The target is a MerR family transcriptional regulator from Bacillales.

Target sequence: MESYTPKQIANILNVSTTTLRRYEEQDLIPVVPRTKSNHRYYKSMHFQAFTAIRALLKGYDIPMVYEVMRMIKHGRFEEALWLVNEQQFHIQVEKQRVEEILGMIQNTDFTKYKNVKLNEWMSIGEAAKISGVNTSAIRHWEYEGLVHSERNKENGYRMFSIPELRKILVISSLRKTVYYIENMKKLLNDLDTQNYGNIKRSFQLALENLNNQLLLQLKGIAELMKYIHFFTGAVP

Starting minibinder sequence: MKEKLLETAKKYGAKNVKLLRDKGKLAVSFQFKPSALSFYYEVKSIEEAIKIVEKIGEKRLKRGNKVLFNY

A model of the two together, with the target as the first chain:
Amino acid sequence: MESYTPKQIANILNVSTTTLRRYEEQDLIPVVPRTKSNHRYYKSMHFQAFTAIRALLKGYDIPMVYEVMRMIKHGRFEEALWLVNEQQFHIQVEKQRVEEILGMIQNTDFTKYKNVKLNEWMSIGEAAKISGVNTSAIRHWEYEGLVHSERNKENGYRMFSIPELRKILVISSLRKTVYYIENMKKLLNDLDTQNYGNIKRSFQLALENLNNQLLLQLKGIAELMKYIHFFTGAVP
Amino acid sequence: MKEKLLETAKKYGAKNVKLLRDKGKLAVSFQFKPSALSFYYEVKSIEEAIKIVEKIGEKRLKRGNKVLFNY
């Protein structure tokens, strides 16, 4: 059978026929033929398009999936594949960052900063140099309440204790992974309260979620490649 | 109550919502972006988990996503 009713596809994919129409209206699938009675019917390529959409949505955000499907409908296959590959690059980078941070936390090794003399109190300039960030970033983090300084009574300059330098180092290391301020506040609070188990669990759960997301993404890619085959035959 | 947690999570866009029992303690975990660091809170009840998702979710709706870098 090379033809499907909307109800048949909706039942197979466990979605409403309204959902299938919305995908058509959003320009996501090939042009849909009509019977003599003006009823929609779908071919194998439409079924595979819907299957790819449903599978991709399990592992990717709606805007990305919709753009990929539009590109394929309009013959922009290479652009669609590079958009998918960009997403795979992002998840790989995120996994590596989480693994690096987990290794750092498990080792609790502060000695990598031994070659820099650590005073009991440090200026903002010294803290910036040690952490590899601009003083403006440290000022911003203080403004947001992530770190705290005290004022030198003799000159009014900001002074950071070793515990606050540790926070600056943590933020500097994690800002591309934990870039929402509320996540960072929670993590720094757990650090302050020596709740290292909660910190470790937060990163372990993130890694578990990334592993599952990768699996779902790869399953979606497999369905996408079956769909692309209808257009190219050579790309698989 | 577990259904209400999931409804609350959906309302605020929280993803990968889990109720866990770690070392005999109940906890909730969730994210707002699948690749982002998971929130993890020890809780005394499912009701407390729901309130935490609401609190954090409301902050995101009001403030948007504030970020850590300013380069």

All structures and outcomes described here are computed predictions, and none has been tested by experiment.

The first round mutates binder leucine 20 to isoleucine, glutamine 31 to asparagine, serine 35 to lysine and phenylalanine 39 to histidine. The predicted effect on binding is unfavorable. Positions 20 and 39 lie in strands, 31 and 35 in a loop. Neither design docks reliably, so contacts offer no explanation, and the starting design remains the incumbent, the best so far.

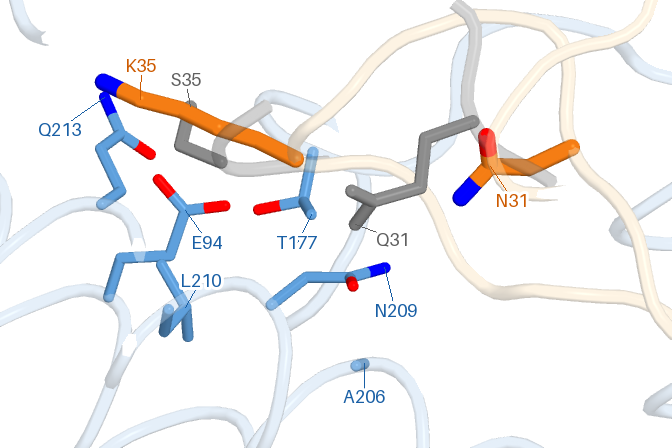
Serine 35 to lysine and glutamine 31 to asparagine near target Glu94, Thr177 and Asn209, with old side chains gray, new ones orange and target residues blue. Only one of the repeated predictions is pictured each time, with dashes for its possible hydrogen bonds; the discussion ignores those that don't recur across predictions.

The next round changes loop asparagine 16 to leucine and, in the binder's second helix, lysine 59 to asparagine. There is reason to expect weaker binding. Again no trustworthy complex shows why, and both mutations are dropped.

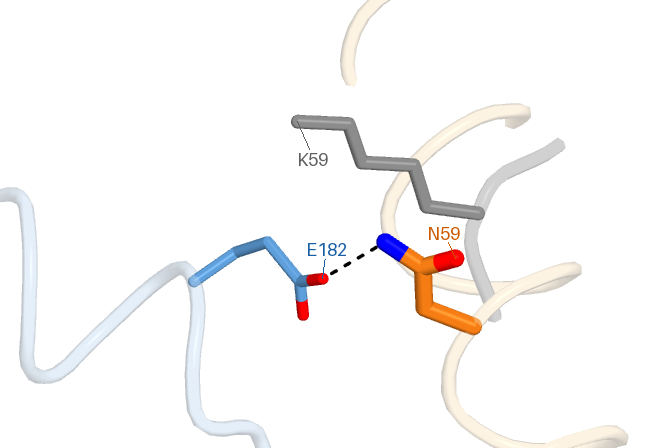
Lysine 59 to asparagine beside target Glu182.

If binder serine 35 is changed to isoleucine and tyrosine 40 to lysine, binding is likely to be poorer. The loop loses a hydroxyl and the third strand trades an aromatic ring for a charge, but the binder's placement is too uncertain to interpret. The incumbent stands.

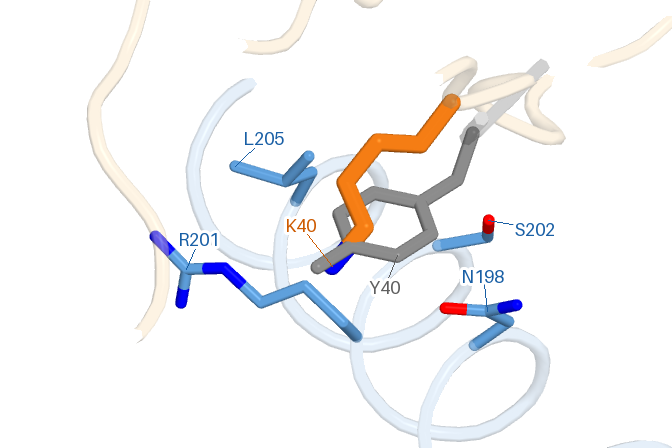
Tyrosine 40 to lysine among target Asn198, Arg201, Ser202 and Leu205.

In the binder's C-terminal tail, a round mutates valine 67 to histidine and tyrosine 71 to phenylalanine. One would expect this variant to bind more tightly than the incumbent. A well-defined complex now emerges, with Phe71 resting against target His140 and His67 grazing target His140 and Tyr179. A ring without its hydroxyl may suit this aromatic patch, though the mutations are not tested separately. Both are kept.

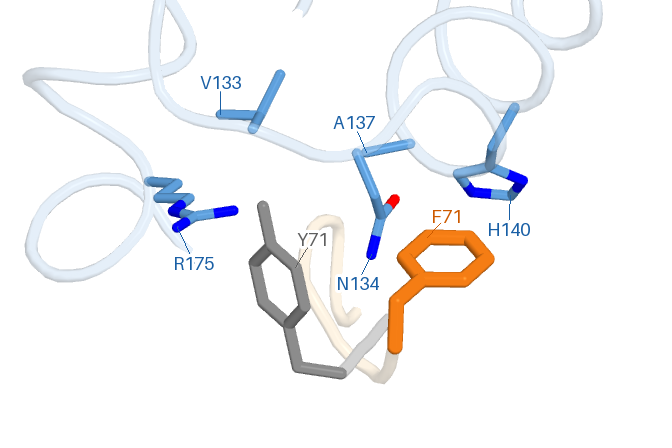
Tyrosine 71 to phenylalanine near target Ala137, His140 and Arg175.

Changing leucine 20 to tryptophan and aspartate 22 to glutamine, in the binder's first strand, has an unfavorable predicted effect on binding. In the incumbent, Leu20 lies against target Leu205 and Asp22 forms a salt bridge with target Arg201. The variant no longer docks reliably, perhaps because tryptophan is too bulky or because glutamine lacks the charge to pair with arginine. Neither is retained.

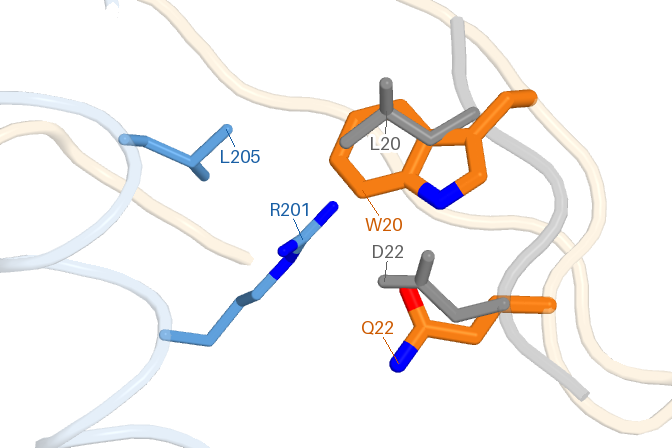
Leucine 20 to tryptophan and aspartate 22 to glutamine opposite target Arg201 and Leu205.

Next come arginine 60 to isoleucine, in the binder's second helix, and asparagine 70 to tyrosine, in its tail. There is reason to expect stronger binding. Ile60 gives up arginine's hydrogen bond to target Tyr180 but stays against that residue, and Tyr70 brushes target His140 where asparagine had no lasting partner. Binder Pro34, His67 and Leu68 gain packing with target Tyr179, Tyr180 and Arg175, respectively, while binder Gln31 loses its hydrogen bond to target Asn209. The broader packing plausibly outweighs the lost bonds, and this variant becomes the incumbent.

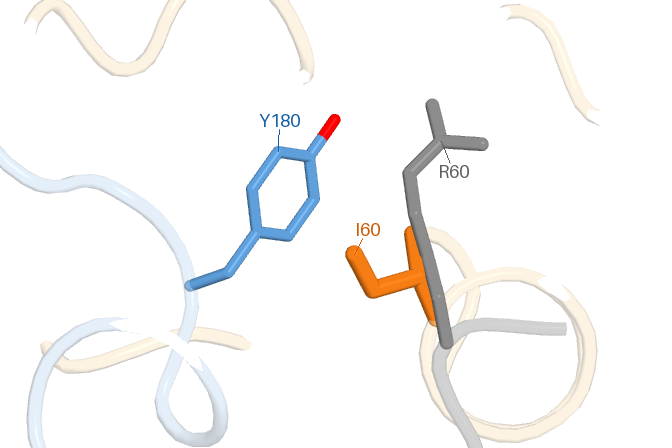
Arginine 60 to isoleucine beside target Tyr180.

If the binder's loops receive asparagine 16 to isoleucine, glutamine 31 to leucine, serine 38 to threonine and phenylalanine 69 to isoleucine, binding is likely to be poorer. Target Asn209 loses its contact with binder position 16 and its hydrogen bonds with binder Ser38 and Lys18, suggesting that this amide is ill served by less polar neighbors. Ile69 also lacks phenylalanine's contact with target Tyr179. The set is discarded.

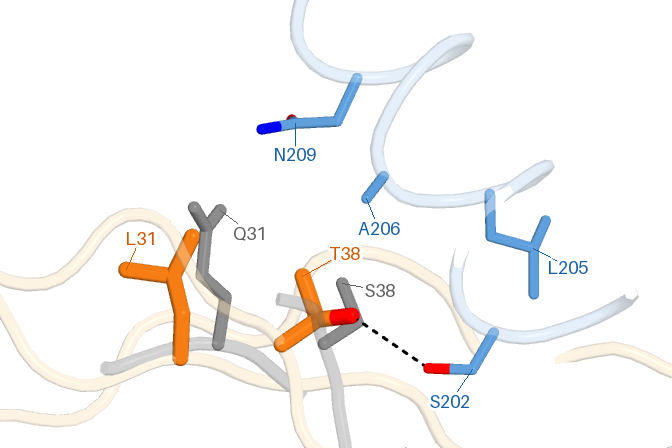
Serine 38 to threonine and glutamine 31 to leucine near target Ser202, Ala206 and Asn209.

Another round mutates binder leucine 37 to threonine and tyrosine 40 to methionine. One would expect this variant to bind far more weakly. In the incumbent, loop residue Leu37 nestles among target Val178, Leu187, Ser202 and Phe203, while Tyr40 lies along target Asn198, Arg201 and Leu205. Small, polar threonine probably underfills the largely hydrophobic pocket, and methionine lacks tyrosine's flat face. The variant has no dependable placement and is dropped.

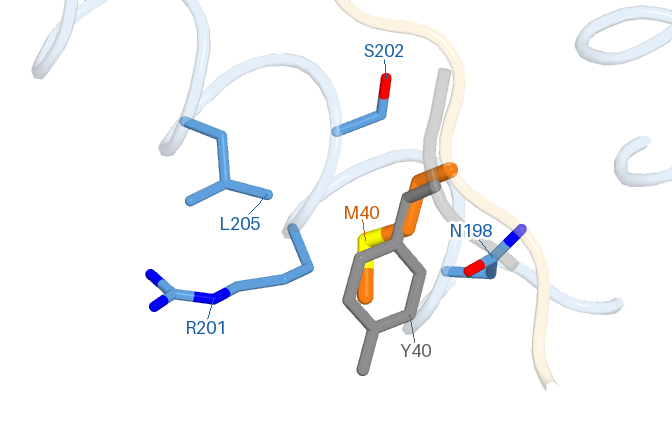
Tyrosine 40 to methionine among target Asn198, Arg201, Ser202 and Leu205.

For serine 38 to aspartate with phenylalanine 69 to leucine, both in binder loops, the predicted effect on binding is unfavorable. Asp38 preserves the hydrogen bonds to target Ser202 and Asn209. Leu69 exchanges packing against target Arg175, Lys176 and Tyr179 for contact with target Ile181 and a backbone hydrogen bond to Tyr179. Placing a carboxylate against target Ala206 may be costly, but the contacts do not settle the cause. The incumbent stays.

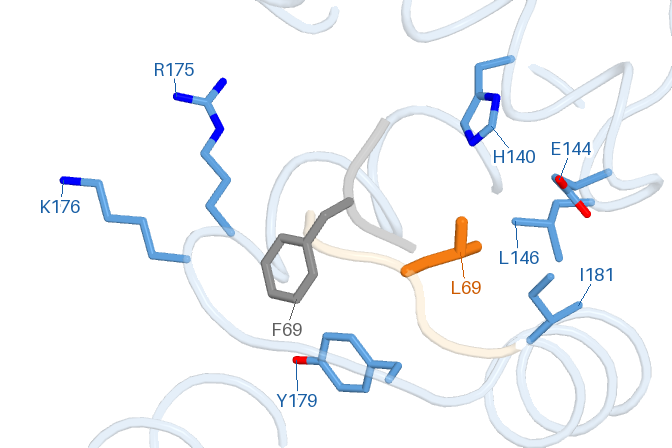
Phenylalanine 69 to leucine near target Arg175, Lys176, Tyr179 and Ile181.

The following round combines serine 29 to threonine, in the binder's second strand, with the loop mutations serine 35 to alanine, leucine 37 to methionine and leucine 68 to valine. There is reason to expect binding that is neither much stronger nor much weaker. Met37 still reaches target Leu187 and Phe203, so a flexible hydrophobic chain seems tolerable there. Thr29 sits more firmly against target Leu205 and Val68 gains a backbone hydrogen bond with target Tyr179. These gains may be offset by losing Ser35's bond to target Asn183 and Leu68's contacts with target Arg175 and Ile181. Nothing is carried forward.

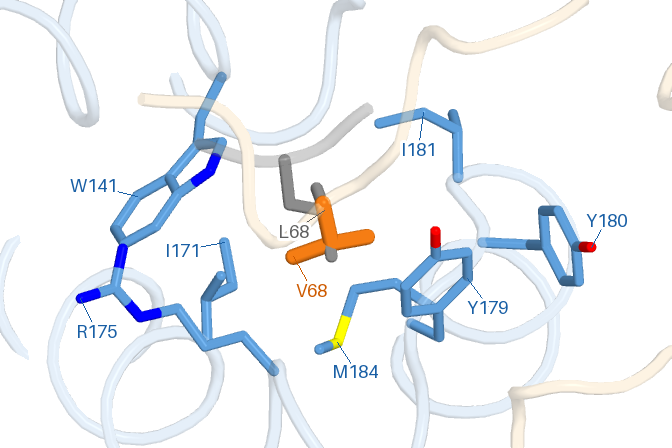
Leucine 68 to valine near target Arg175, Tyr179, Tyr180 and Met184.

If the binder's tail reverts histidine 67 to valine and tyrosine 70 to asparagine, binding is likely to be comparable. Val67 only skims target Tyr179, whereas histidine packs against it and target Tyr180, and Asn70 loses a faint contact with target His140. This suggests that the earlier gains owe more to binder Phe71 and Ile60, which remain. The incumbent keeps His67 and Tyr70.

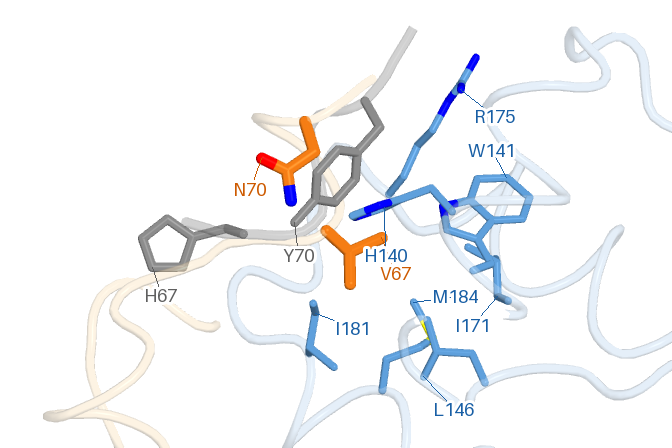
Histidine 67 to valine and tyrosine 70 to asparagine near target His140, Arg175 and Ile181, with the old binder overlaid on the new pose.

With glutamine 31 to serine and leucine 68 to lysine in its loops, one would expect the binder to hold the target more tightly. Neither new residue has a persistent contact, although Leu68 had packed against target Arg175, Ile181 and Met184. The benefit may be indirect: binder Lys33 gains a salt bridge with target Asp61, and binder Ala36 meets target Leu210. Other contacts disappear, so this explanation is partial. Both mutations enter the incumbent.

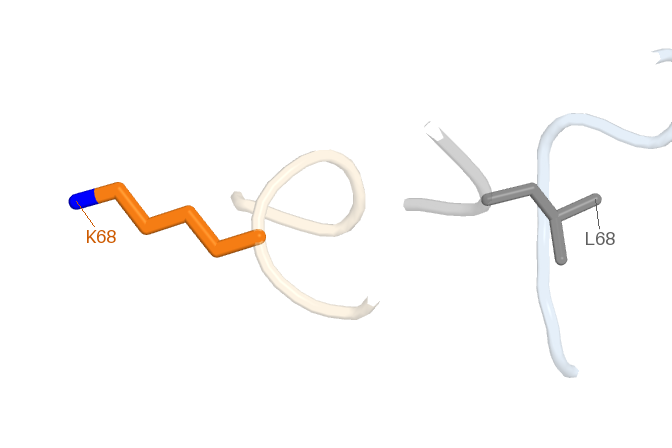
Leucine 68 to lysine, with the old binder overlaid on the new pose and no target residue near enough to draw.

The next round mutates binder alanine 36 to valine, serine 38 to alanine, phenylalanine 39 to leucine and phenylalanine 69 to leucine. The predicted effect on binding is favorable. In the loop before the third strand, Val36 packs against target Glu94, Thr177 and Leu210 and pairs its backbone with Thr177. Ala38 fits against target Leu205 and Ala206, while Leu39 keeps target Asn183 and Lys186 but releases Glu182.

Binder Phe69 has no stable contact in the incumbent, whereas Leu69 settles among target Arg175, Val178, Tyr179, Tyr180, Ile181 and Met184. The same mutation fared worse earlier alongside binder Asp38, so its value may depend on context, and no single change can take the credit. All four are kept.

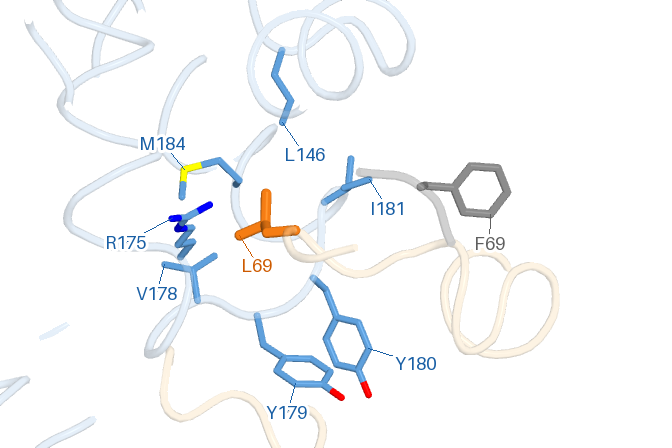
Phenylalanine 69 to leucine among target Arg175, Val178, Tyr179, Ile181 and Met184, with the old binder overlaid on the new pose.

Changing binder leucine 37 to phenylalanine and alanine 38 to leucine gives reason to expect far weaker binding. Both larger residues keep their contacts, and Phe37 adds target Leu187 and Ser202. However, binder Lys33 loses its links to target Asp61 and Tyr180, and binder Pro34 also leaves Tyr180. The added bulk may displace the loop, a reminder that touching more residues need not mean fitting better. The incumbent stands.

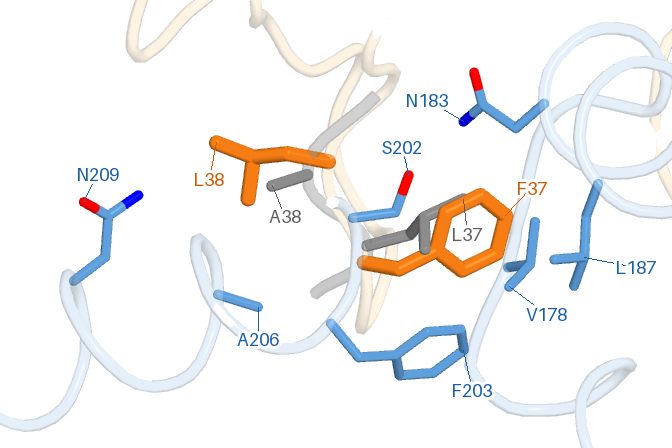
Leucine 37 to phenylalanine and alanine 38 to leucine near target Val178, Leu187, Phe203 and Ala206.

If leucine 37 to phenylalanine and alanine 38 to leucine are joined by phenylalanine 32 to aspartate and isoleucine 56 to asparagine, binding is likely to be far poorer than the incumbent's. Binder Phe32, in the loop, had rested on target Tyr180, and Ile56, in the second helix, on target Glu182. With both made polar and the loop possibly crowded, no reliable complex forms in the prediction. The set is dropped.

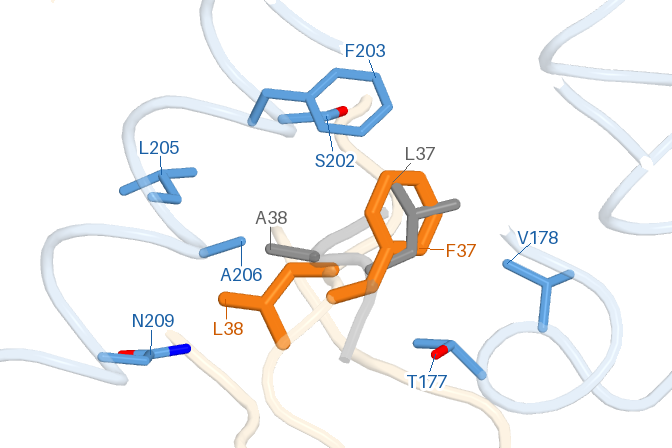
Leucine 37 to phenylalanine and alanine 38 to leucine near target Thr177, Val178, Phe203 and Leu205.

A round in the binder's strands changes leucine 20 to alanine and glutamate 42 to arginine. One would expect this variant to bind far more weakly. Ala20 no longer reaches target Leu205, and the salt bridge from binder Asp22 to target Arg201 disappears. Arg42, like glutamate, only grazes target Asn198, although its charge might disturb Arg201. Neither mutation is kept.

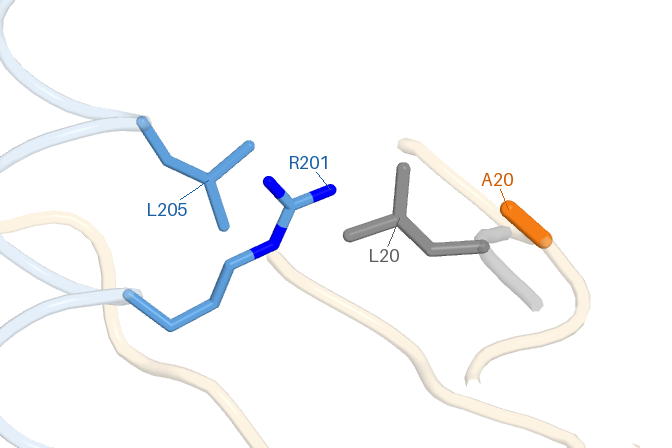
Leucine 20 to alanine opposite target Arg201 and Leu205.

For serine 31 to glutamine and lysine 33 to proline, in the binder's loop, the predicted effect on binding is favorable. Position 31 skims target Asn209 either way. Pro33 keeps the backbone hydrogen bond to target Tyr180 but forfeits the salt bridge with target Asp61, and binder Pro34 loses its packing with Tyr180. The contacts do not explain the gain, though proline may stiffen the loop in a suitable shape. Both mutations are kept.

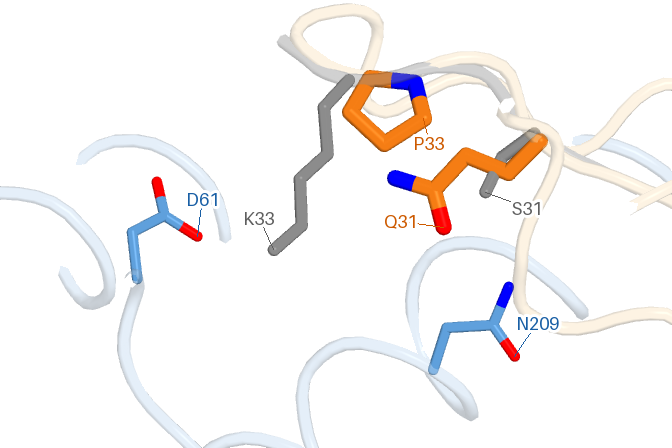
Lysine 33 to proline and serine 31 to glutamine with target Asp61 and Asn209.

This last incumbent is the best design overall, predicted to bind far better than the start through a confidently modelled interface. It differs from the start by Pro33, Val36, Ala38, Leu39, Ile60, His67, Lys68, Leu69, Tyr70 and Phe71.

Final sequence: MKEKLLETAKKYGAKNVKLLRDKGKLAVSFQFPPSVLALYYEVKSIEEAIKIVEKIGEKILKRGNKHKLYF

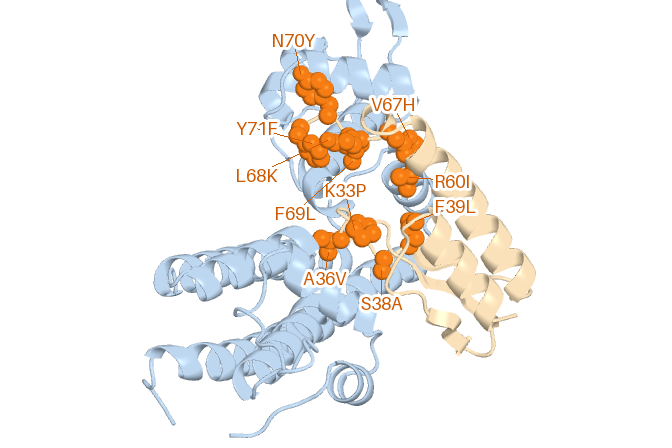
The final complex, with the target pale blue, the binder pale orange and side chains that differ from the start as orange spheres.

The predictions favor a binder loop with closely sized nonpolar side chains: valine at 36 against target Thr177 and Leu210, leucine at 37 against target Val178 and Phe203, and alanine at 38 against target Leu205 and Ala206. Binder Ser35 supplies hydrogen bonds alongside them, and Pro33 may add rigidity. Along the target helix, binder Leu20 and Tyr40 cover target Leu205, while binder Asp22 and Lys18 complement target Arg201 and Glu208.

Around target Tyr179 and Tyr180, the predictions favor hydrophobic and aromatic cover from binder Phe32, Ile60, Leu69 and Phe71, with backbone hydrogen bonds securing the tail. They disfavor enlarging binder positions 37 and 38 together, replacing Leu20 or Tyr40, putting a small polar residue at 37, and removing the polar partners of target Asn209. Because every round combines mutations, each preference remains an inference.